# Design review: a minibinder against a PilZ domain-containing protein

Target, a PilZ domain-containing protein from Nitrospirota (possibly one domain of it): MQTASQRESVLNVFRRHPRVRAPIPFTCSVARLERRGWFSKPSEDLGVVYDLSLRGVRMSTEAPFKPGDQVSLRLRLPKQAAPADIAVATVRWTKDQIYGLAFKKLTEAAHSRLRKYMALAAGTRF

Starting minibinder, 66 residues: QREEYEEALDYFIEALREHGRSPKKVRRKFNLAKRAFKYFLPRSVFNEFIQRLEEAAEDLIRELSQ

Predicted structure:
Amino acid sequence: MQTASQRESVLNVFRRHPRVRAPIPFTCSVARLERRGWFSKPSEDLGVVYDLSLRGVRMSTEAPFKPGDQVSLRLRLPKQAAPADIAVATVRWTKDQIYGLAFKKLTEAAHSRLRKYMALAAGTRF
Amino acid sequence: QREEYEEALDYFIEALREHGRSPKKVRRKFNLAKRAFKYFLPRSVFNEFIQRLEEAAEDLIRELSQ
């Protein structure tokens, strides 16, 4: 007879640096960063977040980014009063308007908001 | 859950209005949202929610065409 504790311990395994699939889709604003001293205002575009971790996001957008491009992100995390602002993220790969982005650095505020979101999303596991 | 899907729909309607500055852009943003809804929403509710988003997009296109 199998013990109940073996099944329960498997359910409680947590992975380091988990990538969380969003339980519902949410949006972000994405803008290409200017690389030169020219004054031009980058236009923001709509992004849709599919999953994220403390190190990056997978999202879709119509903006034509290429690997190596740097962008800023404003993540409109569900159930939070303020967005998570990412000053610099780098496009790592792209396929069919889907982009893998890596955060360069997180402010304390952005880090805290991301951790809060991920804890809530993990707690609503299906 | 249905309540969460309703919240997502409202958020995307707002996003269409924020980023859809022309009829062409509204249609493109709608297609982006439709792709997301297809990925996230259960099949049983997808058609209802996408119809509601499409109606909002068409309303916005009419406003922009005035």
């Amino acid at each position: 007879m199998q013990t109940a504790s073996q099944r329960e311990s498997v359910l409680n395994v947590f992975r380091r640096h988990p990538r969380v699939r969003a339980p519902i889709p949410f949006t972000c604003s994405v803008a290409r960063l200017e690389r030169r001293g020219w004054f031009s205002k980058p236009s923001e575009d709509l992004g849709v977040v599919y999953d994220l971790s403390l190190r990056g996001v997978r999202m879709s957008t119509e903006a034509p980014f290429k690997p190596g491009d740097q962008v800023s992100l404003r993540l409109r995390l569900p159930k939070q009063a303020a967005p998570a602002d990412i000053a610099v993220a780098t496009v790592r790969w792209t396929k069919d308007q889907i982009y893998g982005l890596a955060f360069k650095k997180l402010t304390e505020a952005a880090h805290s908001r991301l951790r809060k979101y991920m804890a809530l999303a993990a707690g609503t596991r299906f | 859950q249905r309540e969460e899907y309703e919240e997502a729909l409202d958020y995307f309607i707002e996003a269409l209005r924020e980023h859809g500055r022309s009829p062409k852009k509204v249609r493109r943003k709608f297609n982006l949202a439709k792709r997301a809804f297809k990925y996230f929403l259960p099949r049983s509710v997808f058609n209802e929610f996408i119809q509601r988003l499409e109606e909002a997009a068409e309303d916005l296109i009419r406003e922009l065409s005035q």

The site spanned several target strands and their adjoining loops. The target's I24, P25, T27, L46, V48 and Y50 formed a largely nonpolar surface, bordered by acidic E44, D45 and E62 and basic R21 and R76. The binder laid its first two helices across it.

Every structure and every effect on binding described here was computed, and none was measured. Each step made one substitution in the template, meaning the best design up to that point.

## 1. F40Y

Predicted binding after F40Y was weaker, and the template was kept. On binder helix 2, F40 had rested against the target's A22, I24, P25 and Y50. Tyrosine hydrogen-bonded to the backbone of A22 and Y50 but left I24, and binder R28 lost its salt bridge to target E62. Accommodating the hydroxyl may have shifted the helix unfavorably.

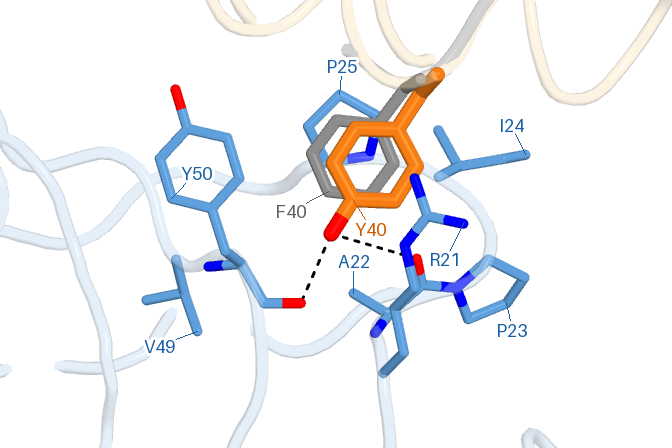
F40Y, with the old side chain in gray, the new one in orange and target residues, including A22, I24, P25 and Y50, in blue. Here and below, any dashes link polar atoms that lie close in one sampled model; a bond that most other predictions lack is treated as absent in the text.

## 2. F40M

The expectation from the model was that F40M left binding about the same, so it was not adopted. Methionine retained the target's A22, P25 and Y50, though not I24, and binder E14 gained a salt bridge to target R76. A flexible, nonpolar chain could apparently stand in for the ring.

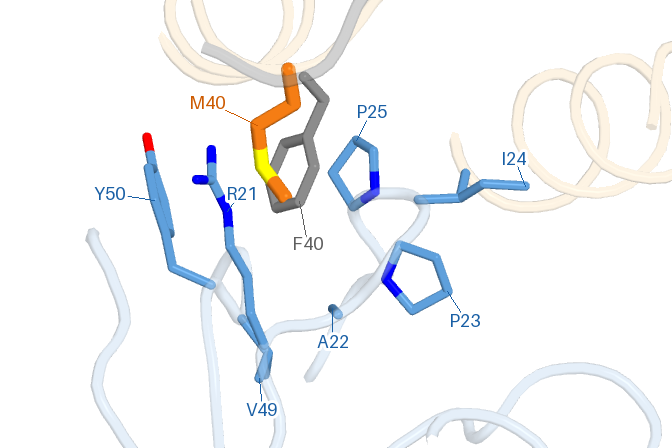
F40M beside target A22, I24, P25 and Y50.

## 3. L32Q

Relative to the template, L32Q weakened the predicted association and was set aside. L32, on helix 2, had covered the target's L46, V48, S60 and T61. Glutamine stayed against L46 and V48 and hydrogen-bonded to S60, but lost T61. In this template, the new bonds may not have repaid the cost of taking an amide out of water.

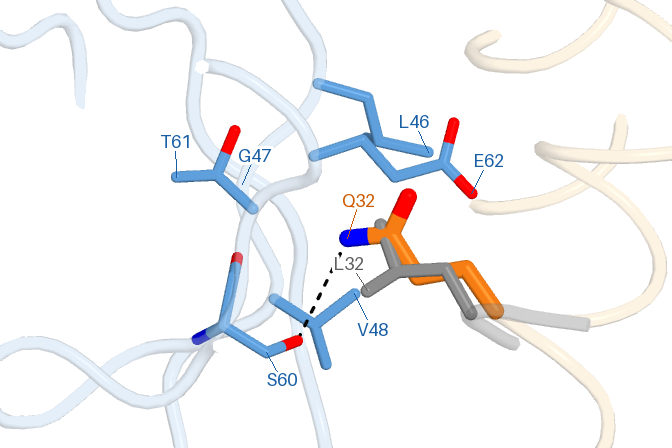
L32Q beside target L46, V48, S60 and T61.

## 4. Y11D

Computed binding after Y11D was stronger, and this design became the template. Y11, on helix 1, had only grazed target T27, and the aspartate made no lasting contact in this model. Elsewhere, binder E4 gained a salt bridge to target K79. The benefit may have been indirect, with a smaller, acidic side chain letting the helix settle near that basic loop.

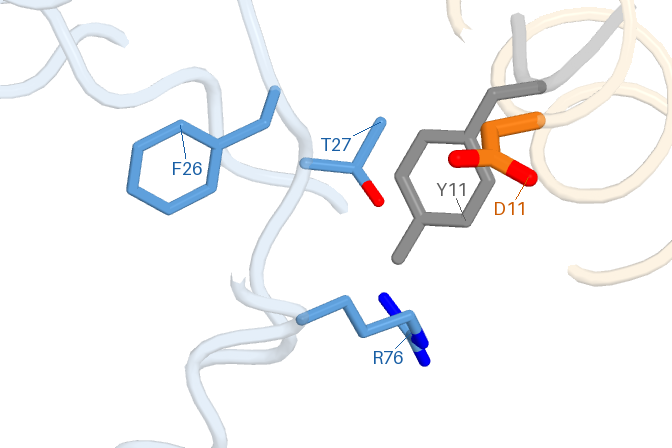
Y11D with target F26, T27 and R76.

## 5. Y39R

Y39R was expected to weaken binding and was not retained. The helix 2 tyrosine had lain against the target's R21 and Y50, whereas arginine scarcely reached R21. The neighboring binder F40 also lost target A22 and I24. Giving up ring packing while bringing a positive charge toward R21 probably accounted for the decline.

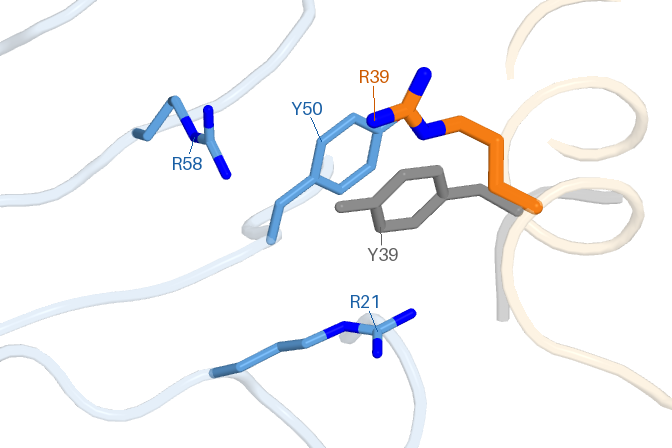
Y39R near target R21, Y50 and R58.

## 6. L32Q

Relative to the template, which now carried Y11D, L32Q strengthened the modelled association, and the template became Y11D/L32Q. Glutamine again lay against target L46 and V48, but this time hydrogen-bonded to the L46 backbone instead of S60. Binder E7 replaced E4 as the partner of target K79, and binder Q1 and E4 reached target F126.

Only Y11D distinguished this design from that of step 3. The reversal suggested that the value of glutamine depended on how the rest of the binder sat.

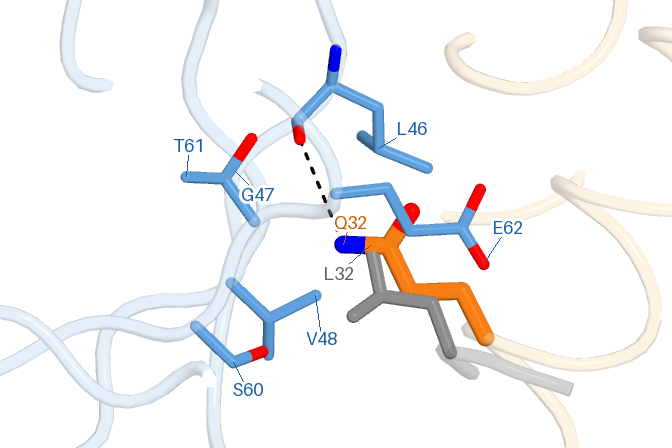
L32Q among target L46, G47, V48 and S60.

## 7. H19F

Predicted binding after H19F was about the same, so histidine stayed. Near the end of helix 1, H19 had touched the target's S29, E44, D45 and L46 and hydrogen-bonded to S29. Phenylalanine kept those neighbors without the bond, which suggested that the fit of a flat ring mattered more than its polarity.

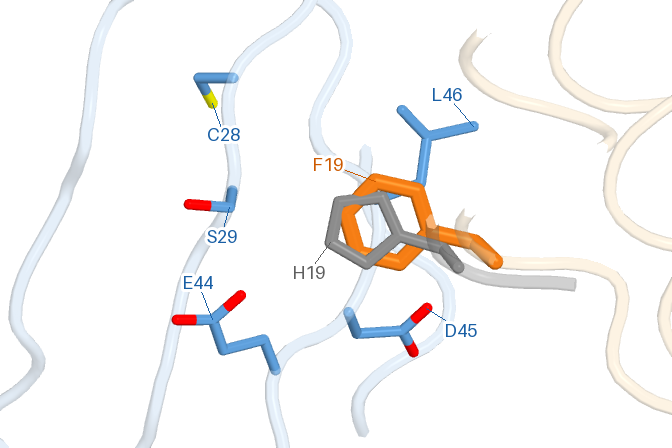
H19F beside target S29, E44, D45 and L46.

## 8. Y39F

The model indicated that Y39F weakened binding greatly, and it was dropped. In this template, Y39 hydrogen-bonded to target R21 and leaned on P25 and Y50. Phenylalanine, lacking only the hydroxyl, held no stable contact with the target. The hydrogen bond probably anchored the ring where it could pack.

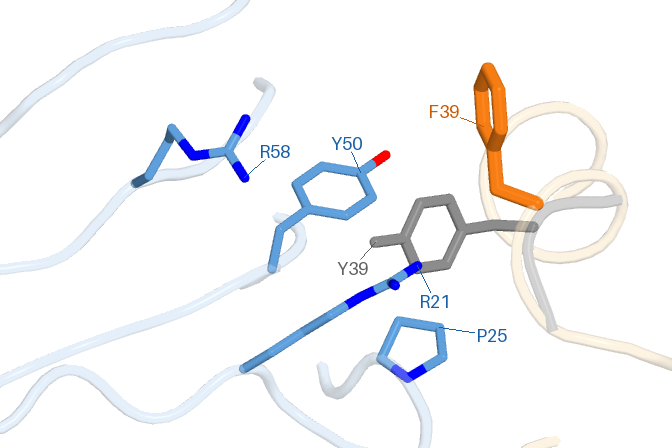
Y39F near target R21, P25 and Y50.

## 9. K29L

Against the template, K29L sharply weakened the computed association and was discarded. From helix 2, K29 had formed salt bridges with the target's D45 and E62 while lying along L46. Leucine preserved only the L46 contact. Nonpolar packing apparently could not replace a positive charge between these carboxylates.

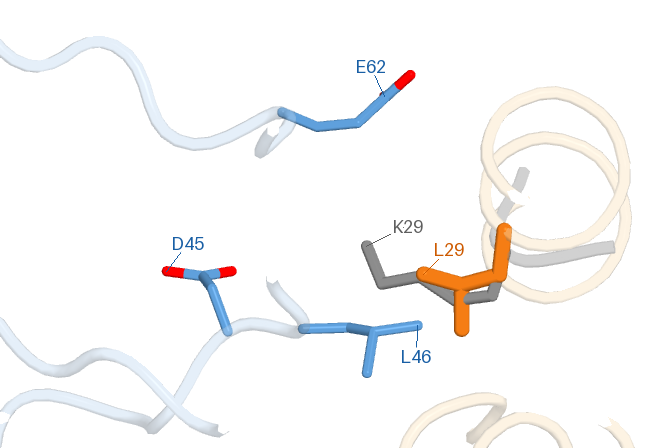
K29L with target D45, L46 and E62.

## 10. F40W

Modelled binding after F40W was much weaker, and phenylalanine remained. Tryptophan kept the contacts with target I24 and P25, added R21 and Y50, and hydrogen-bonded to the backbone of A22 and P23. However, binder K29 lost its salt bridge to target E62. As with tyrosine, a larger ring that bonded to this loop may have pulled helix 2 out of its preferred position.

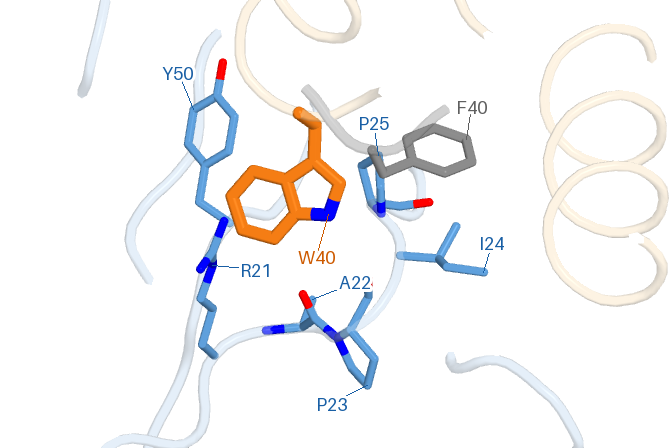
F40W beside target R21 through P25 and Y50.

## 11. Q32Y

Q32Y was expected to leave binding essentially unchanged and was not taken forward. Tyrosine extended beyond target L46 and V48 to S60, T61 and E62, exchanging the hydrogen bond to L46 for bonds to V48 and S60. Meanwhile, binder K29, Y39 and F40 lost target L46, Y50 and I24, respectively. Those losses may have cancelled the local gains.

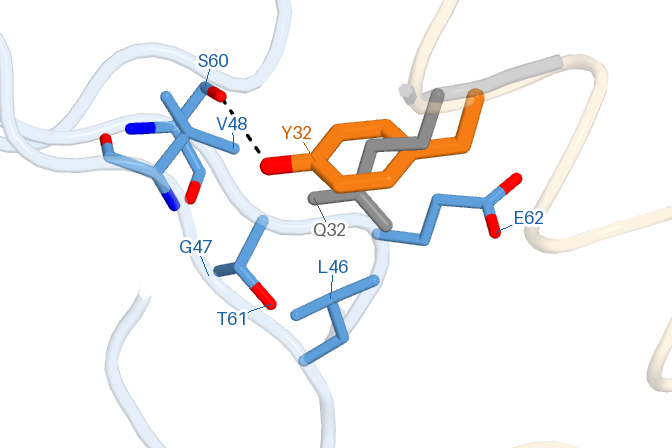
Q32Y among target L46, V48, S60, T61 and E62.

## 12. E18R

Relative to the template, E18R strengthened the predicted association and was carried forward with Y11D/L32Q. On helix 1, E18 had hydrogen-bonded to target S29 and formed salt bridges with R74 and R76, but sat close to the target's acidic E44. Arginine gave up those bonds and lay against R76 despite their like charges, while binder R28 gained contact with target E62. Relief of the repulsion from E44 may have helped, but the contacts did not readily explain the improvement.

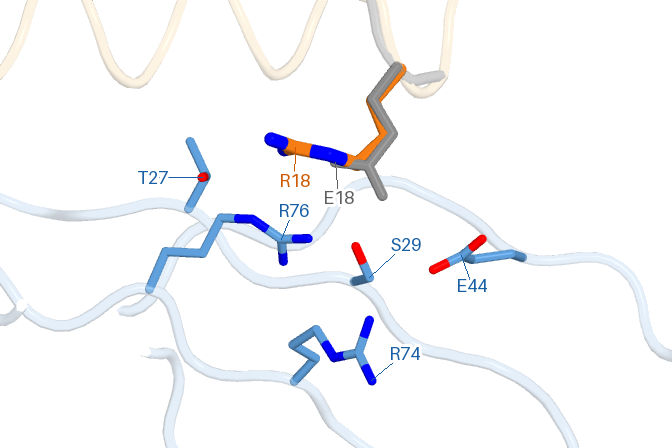
E18R near target S29, E44, R74 and R76.

## 13. G20A

Computed binding after G20A was far weaker, so glycine stayed. Neither residue made steady contact with the target from this binder loop after helix 1. Yet binder Y39 lost its hold on target R21 and P25. Glycine can adopt backbone angles that strain alanine, so the substitution may have altered the turn and displaced helix 2.

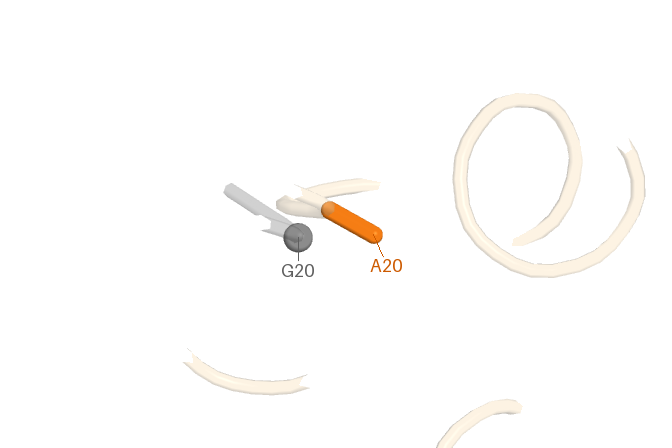
G20A, with no target residue near enough to be drawn.

## 14. H19F

With R18 now beside it, H19F was again expected to make little difference to binding, and the template stood. The ring kept its place against target S29, E44, D45 and L46, without the S29 hydrogen bond. Binder R18 left target R76 for a salt bridge with E44, but that pairing brought no evident net benefit.

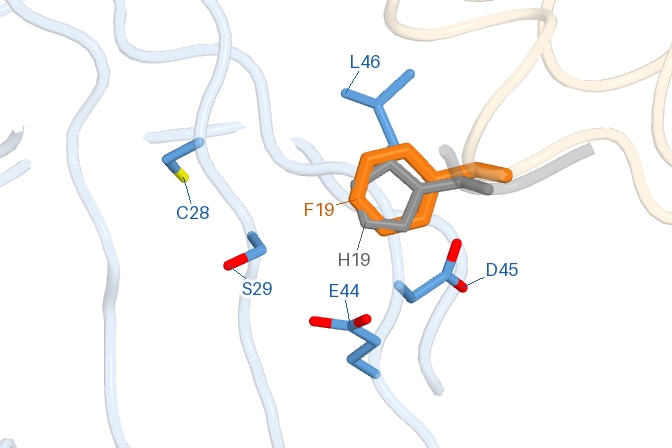
H19F with target C28, S29, E44, D45 and L46.

## 15. A8V

Compared with the template, A8V greatly weakened the modelled association and was rejected. A8, on helix 1, had only brushed target I24, whereas valine pressed against I24 and P78. Binder D11 lost the hydrogen bonds it had by then formed with target T27, and binder E7 lost its salt bridge to target K79. The branched side chain probably wedged the helix away from those partners.

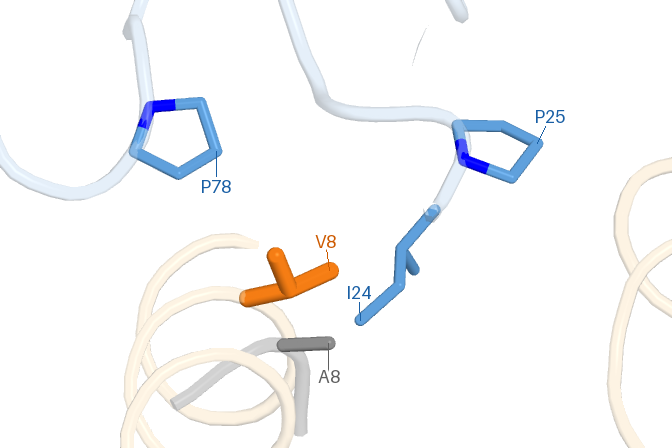
A8V beside target I24, P25 and P78.

## 16. Y5E

Predicted binding after Y5E was weaker, and tyrosine was kept. Early in helix 1, Y5 had covered target I24, which glutamate hardly reached. The salt bridge from binder E7 to target K79 also disappeared. A carboxylate was probably a poor replacement for a ring against this nonpolar side chain.

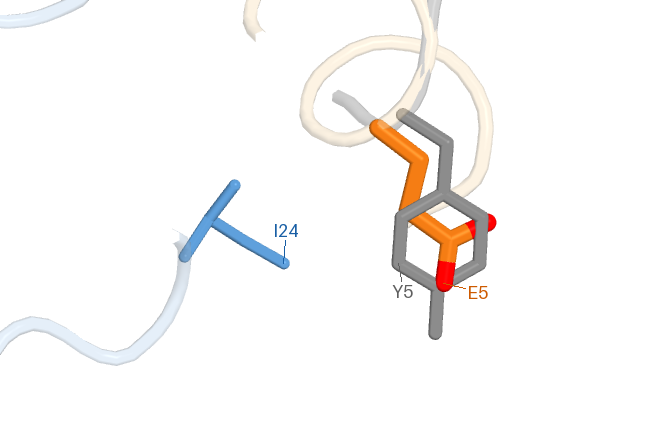
Y5E next to target I24.

## 17. F40L

The model suggested that F40L weakened binding severely, and it was not adopted. Leucine retained target P25 but lost I24, and the bonds from binder E7 and H19 to target K79 and S29 were lost too. Methionine had given up I24 without penalty in the starting design, so that contact alone was an incomplete explanation. Leucine's shorter, branched shape may have fitted the loop less well.

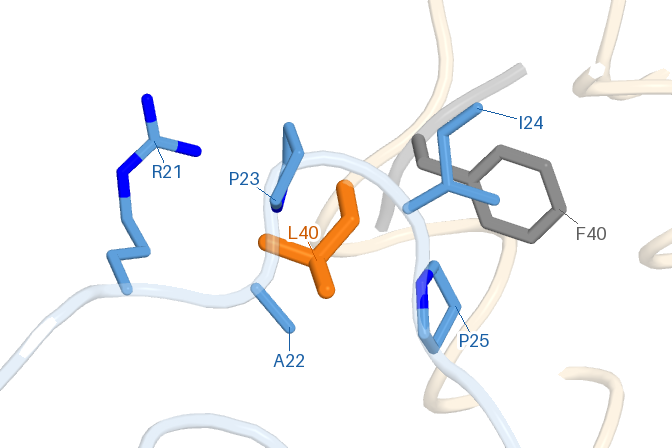
F40L beside target A22, P23, I24 and P25.

## 18. H19R

Relative to the template, H19R left the predicted association far weaker and was discarded. The binder could not be placed reliably on the target, so what became of the contacts with target S29, E44, D45 and L46 was unknown. Nearby acidic residues were apparently not enough to favor arginine where compact rings had fitted.

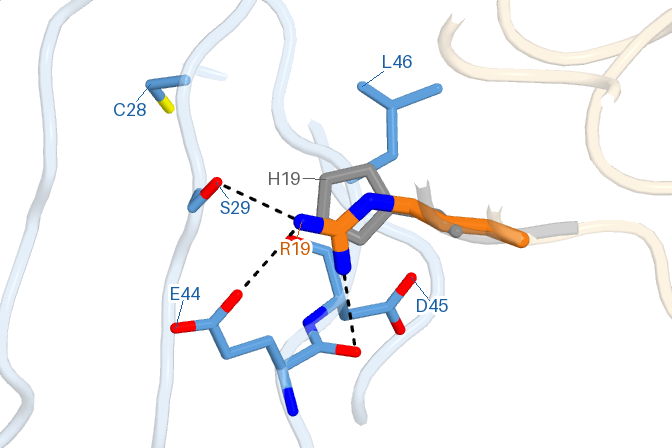
H19R with target S29, E44, D45 and L46.

## 19. E4V

Computed binding after E4V was weaker, and the template was unchanged. Near the start of helix 1, E4 had made only glancing contact with target I24 and K79. Valine settled against I24, while binder Y39 lost target P25. Losing a negative charge near K79, or valine's lower helix propensity, may have contributed, though the contacts left the cause unclear.

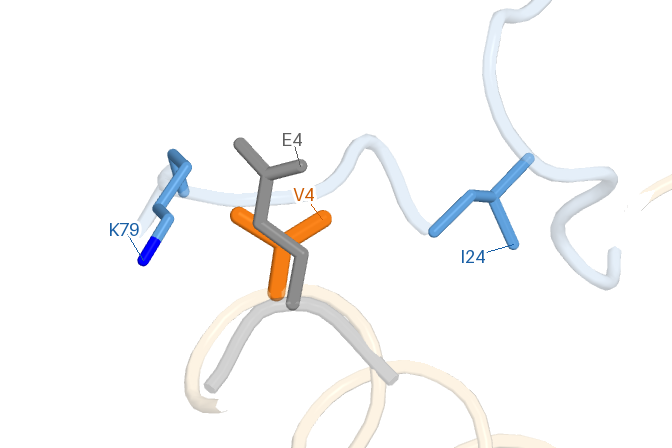
E4V near target I24 and K79.

## The resulting design

The best design overall was Y11D/E18R/L32Q. It was predicted to bind far more strongly than the starting minibinder, and its interface was modelled with confidence.

Final sequence: QREEYEEALDDFIEALRRHGRSPKKVRRKFNQAKRAFKYFLPRSVFNEFIQRLEEAAEDLIRELSQ

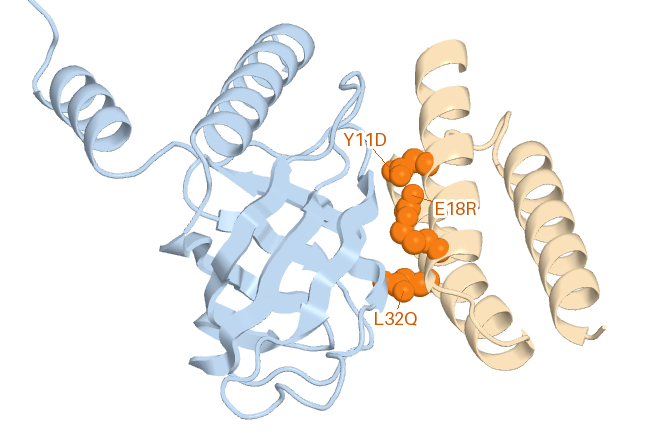
The whole final complex, with the target in pale blue, the binder in pale orange and the Y11D/E18R/L32Q side chains as orange spheres.

## What this target wants from a binder

On binder helix 2, the predictions favored a positive charge at 29, facing target D45 and E62, with binder R28 and R35 also pairing with E62. They favored tyrosine at 39, hydrogen-bonded to target R21, and phenylalanine at 40 against target I24 and P25, where only methionine was tolerated among the replacements tried. Position 32, over target L46 and V48, depended on context: glutamine beat leucine only once D11 was present, and tyrosine then did about as well.

On binder helix 1, they favored tyrosine at 5 against target I24, glutamate over valine at 4, a small residue at 8 and aspartate at 11 beside target T27. Arginine was preferred to glutamate at 18, followed by a compact ring at 19, either histidine or phenylalanine, and glycine in the loop at 20. Binder F12 lay on target T27 and V48, and binder E7 paired with target K79, but neither was varied.

The predictions argued against valine at binder positions 4 and 8, glutamate at 5, arginine at 19, alanine at 20, leucine at 29, loss of the tyrosine hydroxyl at 39, and tyrosine, tryptophan or leucine at 40. Extra local contacts were a poor guide, since they often came with losses elsewhere. The favored side chains appeared to be those that let both helices keep their partners at once.